User: How does a binder grip a surface that is part greasy helix and part strand, with polar and charged groups scattered among the hydrophobic ones? The target is beta-microseminoprotein.

Target sequence: MKSLLGTLVVLATFVTLCNSQCYLIPNKNVALNECQDLDGVSHPLNSVWKTKDCKECTCGQDAISCCNTAAIPVDYDTDKCQKIFNTETCTFTVVEKKDPGKTCAVTGWVL

Starting binder: SRELLTILVLIYVIYNLYLAFMLRKAGIKEQLKLYKDGRKFHKDMYRIVKKEYPSDDDEDVRILKRATRIQIMFMEKQIKRLQ

Predicted complex (target, then binder):
Amino acid sequence: MKSLLGTLVVLATFVTLCNSQCYLIPNKNVALNECQDLDGVSHPLNSVWKTKDCKECTCGQDAISCCNTAAIPVDYDTDKCQKIFNTETCTFTVVEKKDPGKTCAVTGWVL
Amino acid sequence: SRELLTILVLIYVIYNLYLAFMLRKAGIKEQLKLYKDGRKFHKDMYRIVKKEYPSDDDEDVRILKRATRIQIMFMEKQIKRLQ
């Protein structure tokens, strides 16, 4: 039975991670110094790998942490420009809505 | 004491809500500072909880210790990616 305090800690932790477009896979096999991902593949402690869905994962002592690899453009002219995501390069570009061959200036990016 | 643990959990929750809110508004250079400050906060929290509650008998203490370790790992990962 989980208490209110423990529940609040878990929820606050989840909020921080989700705000950065990350997710966790908790480690069940703490004593093995390795992580098992959702596909059953084992990864050594402190290793880093990239998934097919453009996430970068790290094996930590307590959990696998997977985060989006693409910086997200946030400061650009949203009236004239649009962001486009390329799944092959795992990158965003910002282009003119009327002429996608022309790039737009981006002054702010977030991860 | 249960009262101290409650206070520590409330501080943890409030700080992480503040951090999440600030990260939503920040550009990359401001995000780097936020993650560095967050790493220090969670290292300090872990040190305090480990000192005041050396035993892992209490489930809430175990959860807080593990959560701070996860946050430290996460903050270090984000710092590396933003540099």
């Amino acid at each position: 039975m989980k208490s209110l305090l423990g529940t609040l800690v878990v929820l606050a932790t989840f909020v921080t991670l989700c705000n950065s477009q990350c997710y966790l896979i908790p480690n069940k096999n703490v004593a093995l110094n390795e992580c098992q991902d959702l596909d059953g593949v084992s990864h050594p402690l402190n290793s880093v790998w990239k998934t097919k869905d453009c996430k970068e994962c790290t094996c930590g002592q307590d959990a696998i942490s997977c985060c989006n690899t693409a910086a997200i453009p946030v400061d650009y002219d949203t009236d004239k420009c649009q962001k486009i995501f390329n799944t092959e390069t795992c990158t965003f570009t910002v282009v003119e809505k009327k002429d996608p061959g022309k790039t737009c200036a981006v002054t702010g990016w977030v991860l | 004491s249960r009262e101290l643990l409650t206070i520590l959990v409330l501080i943890y929750v409030i700080y992480n809500l503040y951090l999440a809110f600030m990260l939503r508004k920040a550009g990359i250079k401001e995000q780097l500072k936020l993650y560095k400050d967050g790493r220090k906060f969670h290292k300090d929290m872990y040190r305090i909880v480990k000192k005041e509650y050396p035993s892992d008998d209490d489930e809430d203490v175990r959860i807080l210790k593990r959560a701070t370790r996860i946050q430290i790992m996460f903050m270090e990962k984000q710092i590396k990616r933003l540099q």

Advisor: It has to cover nonpolar side chains while leaving polar groups with partners or access to water. The structures and effects described here come from a prediction model, and real binding may differ.

User: The opening round makes two swaps, Q71L and R81M. Are they bad news for predicted binding?

Advisor: No, it's neutral news. In the binder's third helix, Gln71 touches target Thr16, whereas leucine reaches Thr13 and Leu17. Binder Arg81 hydrogen-bonds to the target's Asn68 backbone; methionine gives that up and rests against Thr69. The swaps may be individually harmless or may cancel. Neither is kept.

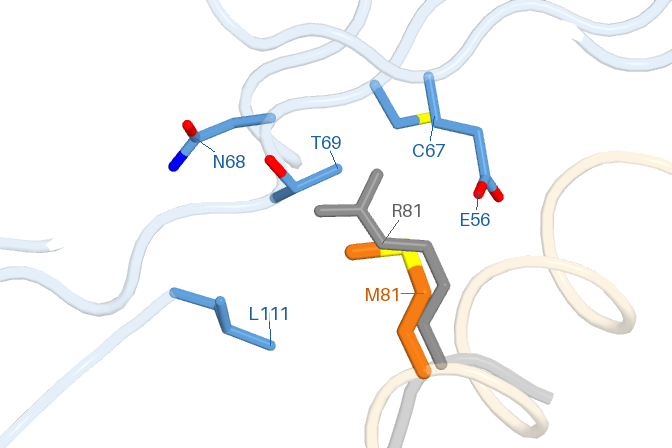
R81M near target Asn68 and Thr69, with the old side chain gray, the new one orange and target residues blue. Here and below, any dashes link polar atoms that lie close in one sampled model; the text goes by what most predictions agree on, which may be fewer bonds.

User: Classify the predicted effect of A26S on affinity: enhancing, neutral or detrimental?

Advisor: Neutral. Ala26, in a binder loop, only grazes target Val110, and serine makes no steady contact. The added hydroxyl apparently finds no partner, so alanine stays.

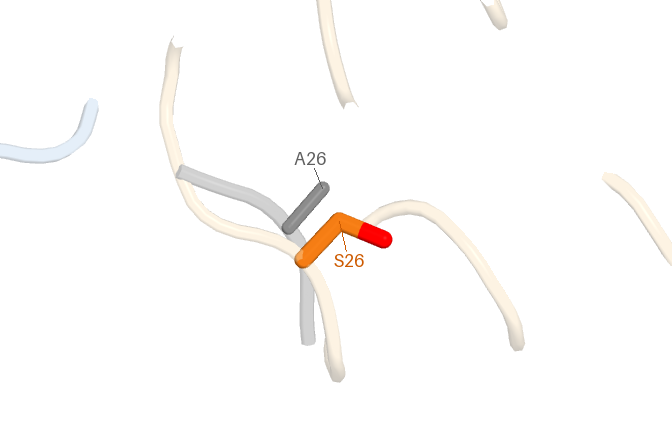
A26S, with no target residue near enough to draw.

User: Tell me whether R66Q leaves predicted binding better or worse than the running best.

Advisor: Neither; it looks about equal. Arg66, in the binder's third helix, forms a salt bridge with target Asp62 and hydrogen-bonds to the backbone of Asn27 and Asp62. Uncharged glutamine merely touches Asp62. Those polar links seem to add little, perhaps because water competes for them. Arginine remains.

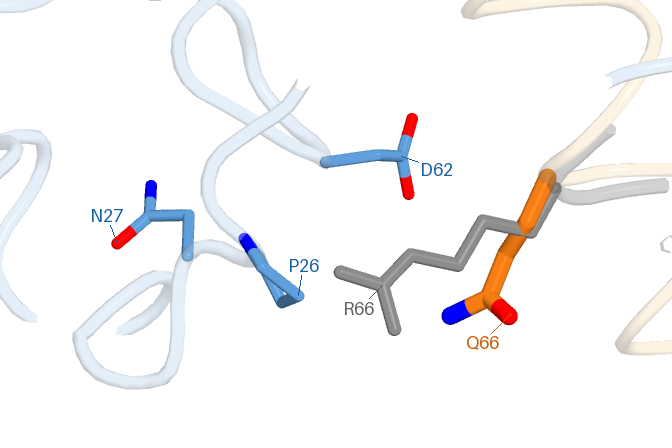
R66Q with target Pro26, Asn27 and Asp62.

User: Real talk, is Q31L expected to hurt binding?

Advisor: No, it's about even. Gln31, in the binder's second helix, just brushes target Leu111, and leucine finds no lasting contact. Extra hydrophobicity presumably helps only if it has a surface to cover. The swap is dropped.

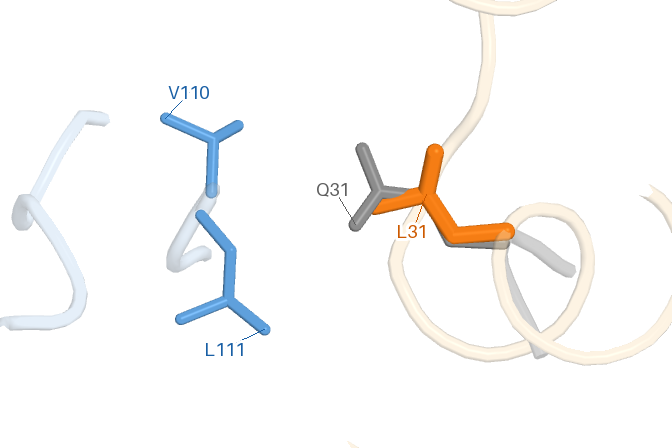
Q31L with target Val110 and Leu111.

User: How would you classify L17V for predicted affinity?

Advisor: Neutral. The binder's Leu17, in its first helix, skims target Val15, and the shorter valine loses that touch. So marginal a contact probably contributes little. The starting design is still the running best.

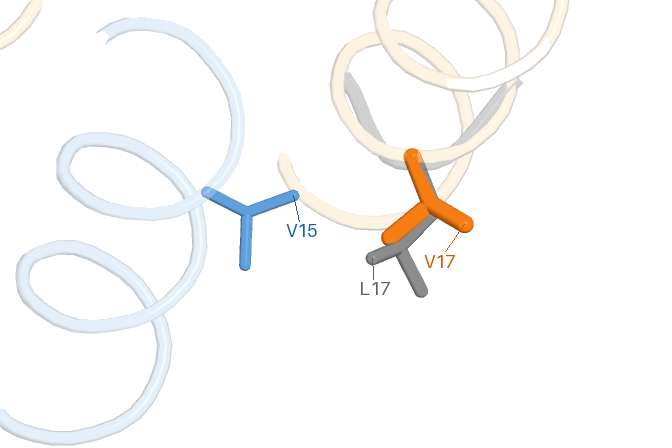
L17V with target Val15.

User: Does F74M leave modelled binding better or worse?

Advisor: About equal. Phe74, in the binder's third helix, lies against target Leu17, Ser20, Cys22 and Cys67. Methionine keeps all but Cys67. A flexible, sizeable nonpolar chain can apparently stand in for the ring in this arrangement, but phenylalanine stays.

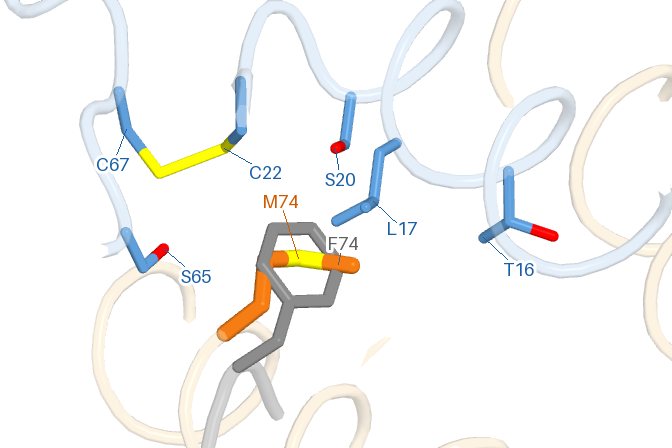
F74M with target residues including Leu17, Ser20, Cys22 and Cys67.

User: Is R2H bad news for predicted binding?

Advisor: No, it makes little difference. Arg2, at the start of the binder's first helix, has only glancing contact with target Ser3 and Leu5, and histidine grazes just Leu5. Neither really engages the target, and the swap is set aside.

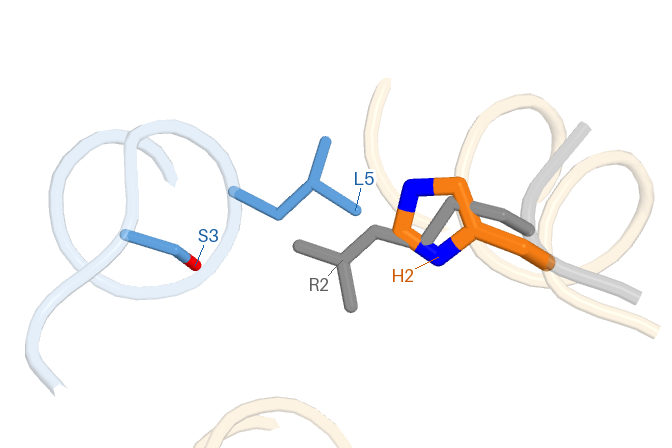
R2H with target Ser3 and Leu5.

User: Is A20V predicted to be enhancing, neutral or detrimental?

Advisor: Neutral. Ala20, in the binder's first helix, touches target Asn19 and makes a backbone hydrogen bond with it. Valine lacks that bond but spreads across Val15, Thr16 and Asn19. The broader contact brings no clear benefit, so alanine stays.

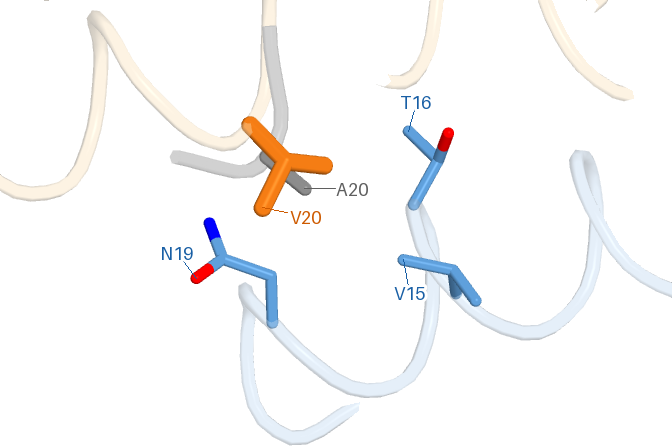
A20V with target Val15, Thr16 and Asn19.

User: And A20M: better or worse than the running best in the model?

Advisor: Neither. Methionine touches target Val15 and Asn19, again without alanine's backbone bond. Small, branched and long side chains all fare alike, suggesting an open spot with room to spare. The running best is unchanged.

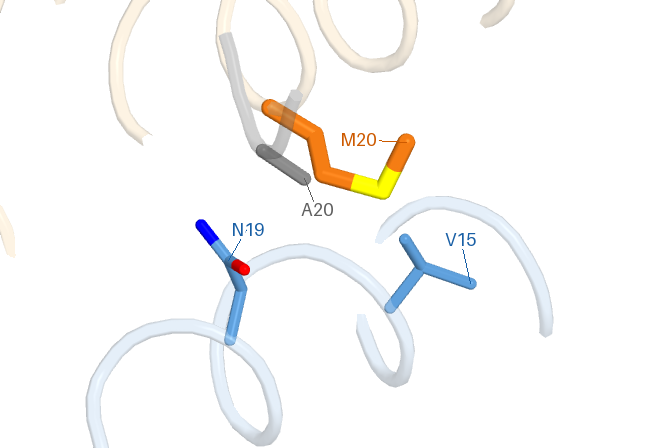
A20M with target Val15 and Asn19.

User: This round combines S1N and K77E. Does predicted binding suffer?

Advisor: No, good news: it rises. The binder's first residue has no steady target contact as serine or asparagine. Lys77, in its third helix, forms a salt bridge with target Glu56, hydrogen-bonds to Thr58 and touches Cys67. With glutamate the binder sits differently, and Glu77 pairs with target Lys83 while lying against Ile72 and Phe92.

The charge reversal plausibly favors this new pose, with the carboxylate meeting lysine and the carbon stem meeting hydrophobic neighbors. The swaps come together, though, so this round can't divide the credit. Both enter the running best.

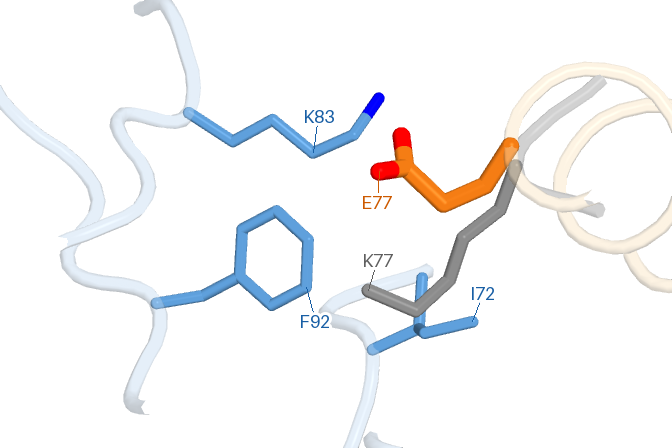
K77E with target Ile72, Lys83 and Phe92, the old binder laid onto the new pose.

User: Classify I28K by its expected effect on affinity.

Advisor: Enhancing. In the new pose Ile28, in the binder's second helix, rests against target Tyr23. Lysine keeps that contact and adds a salt bridge to Asp53, while binder Leu82 also meets Tyr23. Lysine likely suits the spot because its long stem can lie along the ring while its charged tip reaches the acid. It is carried forward.

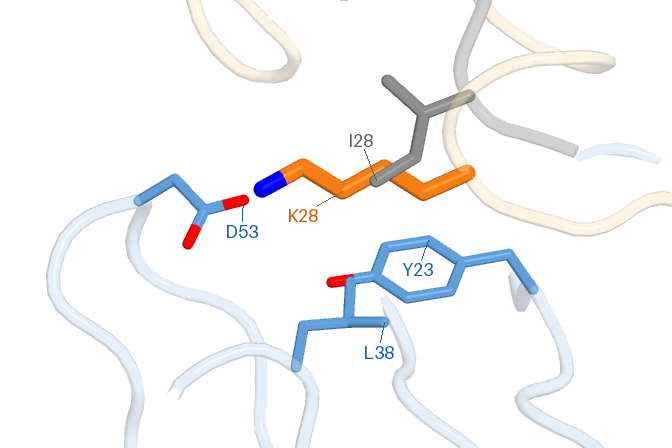
I28K with target Tyr23, Leu38 and Asp53.

User: Does F74A leave predicted binding better or worse than that running best?

Advisor: Much worse. Binder Phe74 now sits against target Leu17, Ser20 and Ile72, between the target's helix and a strand. Alanine hardly reaches Leu17, Ile72, Val74 or Val110. Removing the ring probably leaves a hydrophobic hollow unfilled, so phenylalanine stays.

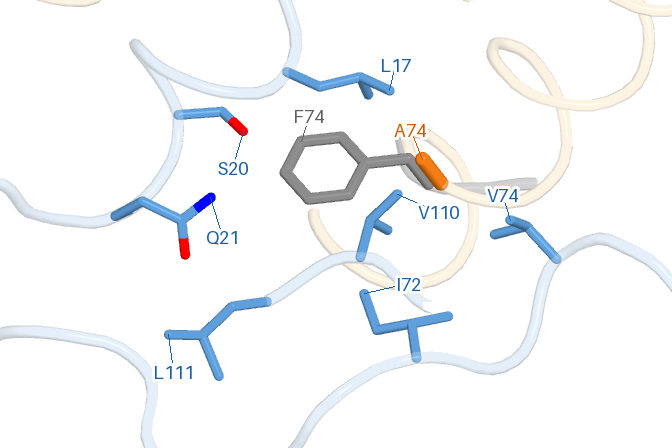
F74A with target residues including Leu17, Ile72, Val74 and Val110.

User: Real talk, does L5V cost any predicted binding?

Advisor: Nothing clear. The binder's Leu5, in its first helix, lies against the target's own Leu5, which valine only grazes. This end of the interface seems to tolerate a looser fit. Leucine is retained.

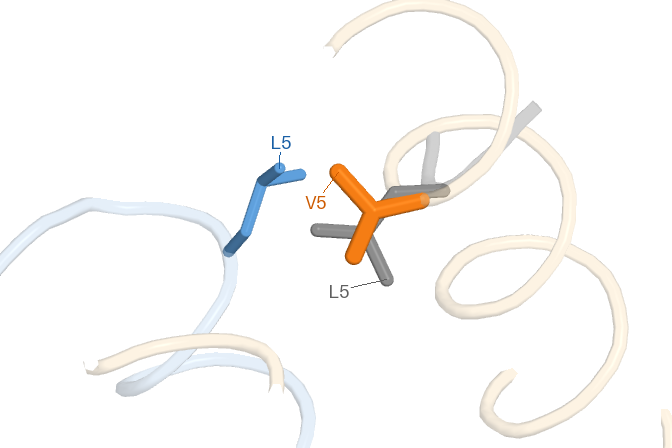
Binder swap L5V beside the target's Leu5.

User: Is E77I enhancing, neutral or detrimental in the model?

Advisor: Detrimental. Binder Glu77 contacts target Ile72, Lys83 and Phe92, with a salt bridge to the lysine. Isoleucine loses all of these and touches Thr58 as the pose shifts, and several of the starting design's hydrogen bonds return. Asn1 is still present, which supports the idea that glutamate holds the newer pose. Glu77 stays.

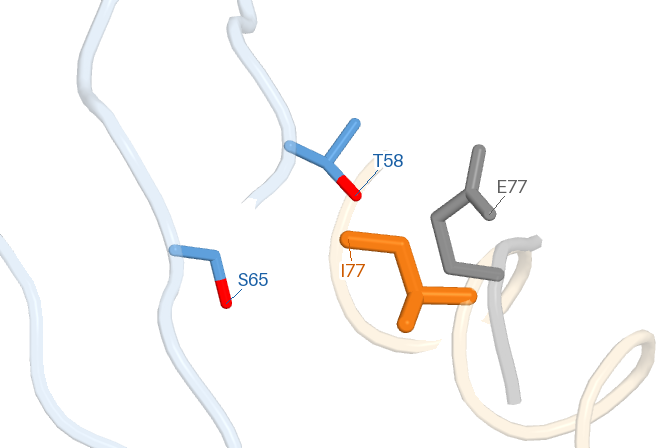
E77I with target Thr58 and Ser65, the old binder laid onto the new pose.

User: Tell me whether F74Y is predicted to bind better or worse than the running best.

Advisor: Far worse. Tyrosine keeps phenylalanine's contacts with target Leu17, Ser20 and Ile72, adds Val110, and hydrogen-bonds to Ser20's side chain and backbone. The contacts alone don't explain the drop. Possibly the hydroxyl crowds the site, or loses more on leaving water than its new bonds repay. The swap is discarded.

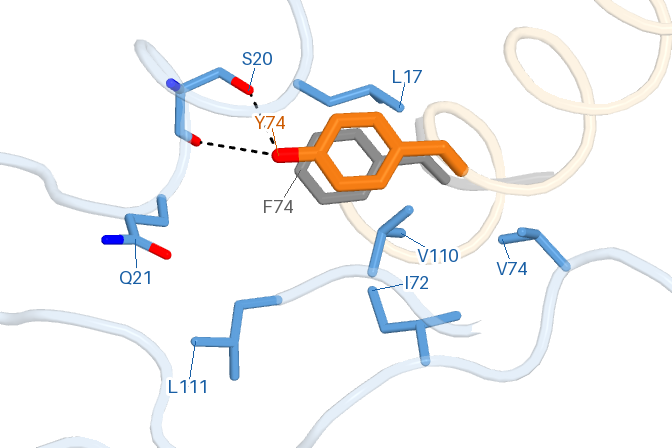
F74Y with target residues including Leu17, Ser20, Ile72 and Val110.

User: Is R81P bad news for expected binding?

Advisor: No, it's neutral. Binder Arg81 now leans on target Phe85. Proline loses that and only brushes Asp53, and binder Leu82 leaves Tyr23. Proline usually disrupts helices, but so near the chain's end there is probably little to disrupt. Arginine remains.

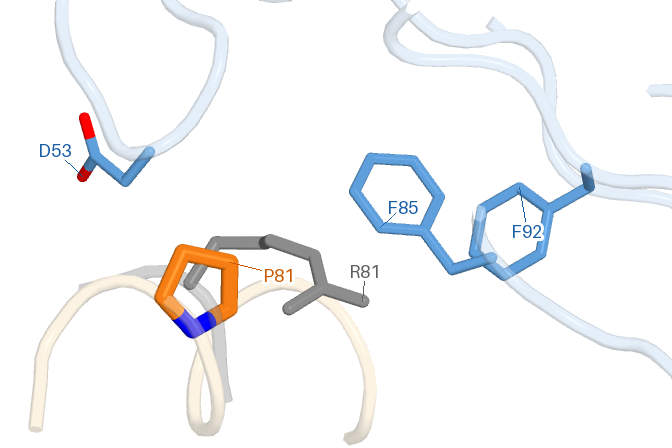
R81P with target Asp53, Phe85 and Phe92.

User: Classify the predicted effect of Y35F.

Advisor: Enhancing. Tyr35, in the binder's second helix, touches target Ser20 and hydrogen-bonds to its backbone. Phenylalanine keeps the contact without the bond. Elsewhere, binder Arg69 gains a salt bridge with target Asp75 and a hydrogen bond to the Val74 backbone, and binder Asn16 settles against target Thr16. Removing the hydroxyl may ease burial of the ring or let the binder seat more closely. The swap is kept.

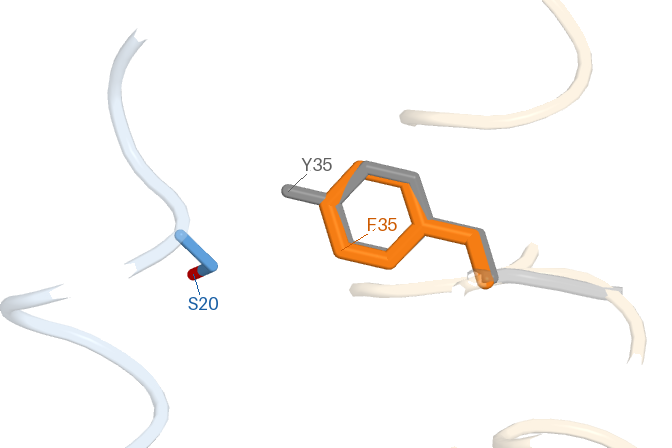
Y35F with target Ser20.

User: Which design comes out best overall?

Advisor: The one carrying S1N, K77E, I28K and Y35F. Its predicted binding is far better than the starting design's, and its interface is modelled with confidence.

Final binder: NRELLTILVLIYVIYNLYLAFMLRKAGKKEQLKLFKDGRKFHKDMYRIVKKEYPSDDDEDVRILKRATRIQIMFMEEQIKRLQ

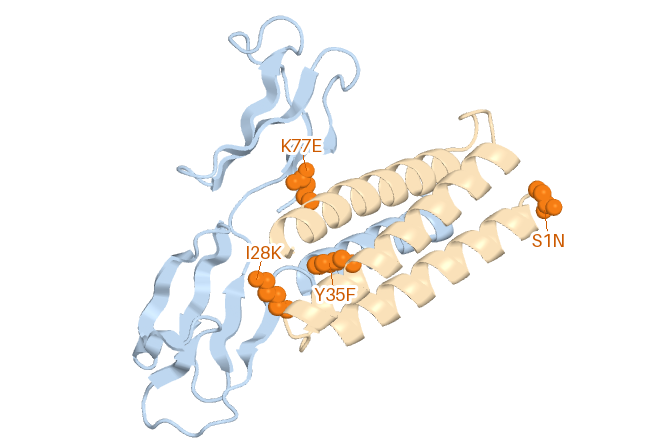
The final complex, with the target pale blue, the binder pale orange and side chains that differ from the start as orange spheres.

User: So what does this target want from a binder?

Advisor: The predictions favor a large nonpolar side chain at binder position 74, against target Leu17, Ser20 and Ile72. Phenylalanine fits, and methionine matches it in the earlier pose, the only one where it is tried. They also favor phenylalanine over tyrosine at binder position 35, beside Ser20.

Charges do best where their stems also find contact: binder Glu77 by target Lys83, Ile72 and Phe92, and binder Lys28 by target Tyr23. The latter's salt bridge to Asp53 doesn't persist in the final model, so its role is less certain.

Binder Val9, Tyr12, Val13, Ile63 and Leu64 cover the target's greasy helix, though no swap tests them. Binder positions 2, 5, 17, 20, 26, 31, 66 and 81 tolerate the swaps tried, mostly in the earlier pose, without gaining from them.

The predictions argue against shrinking binder position 74 to alanine, putting a hydroxyl on the ring at 74 or 35, or trading the acid at 77 for isoleucine. Near target Ser20, they favor plain nonpolar rings even when a hydrogen bond is available.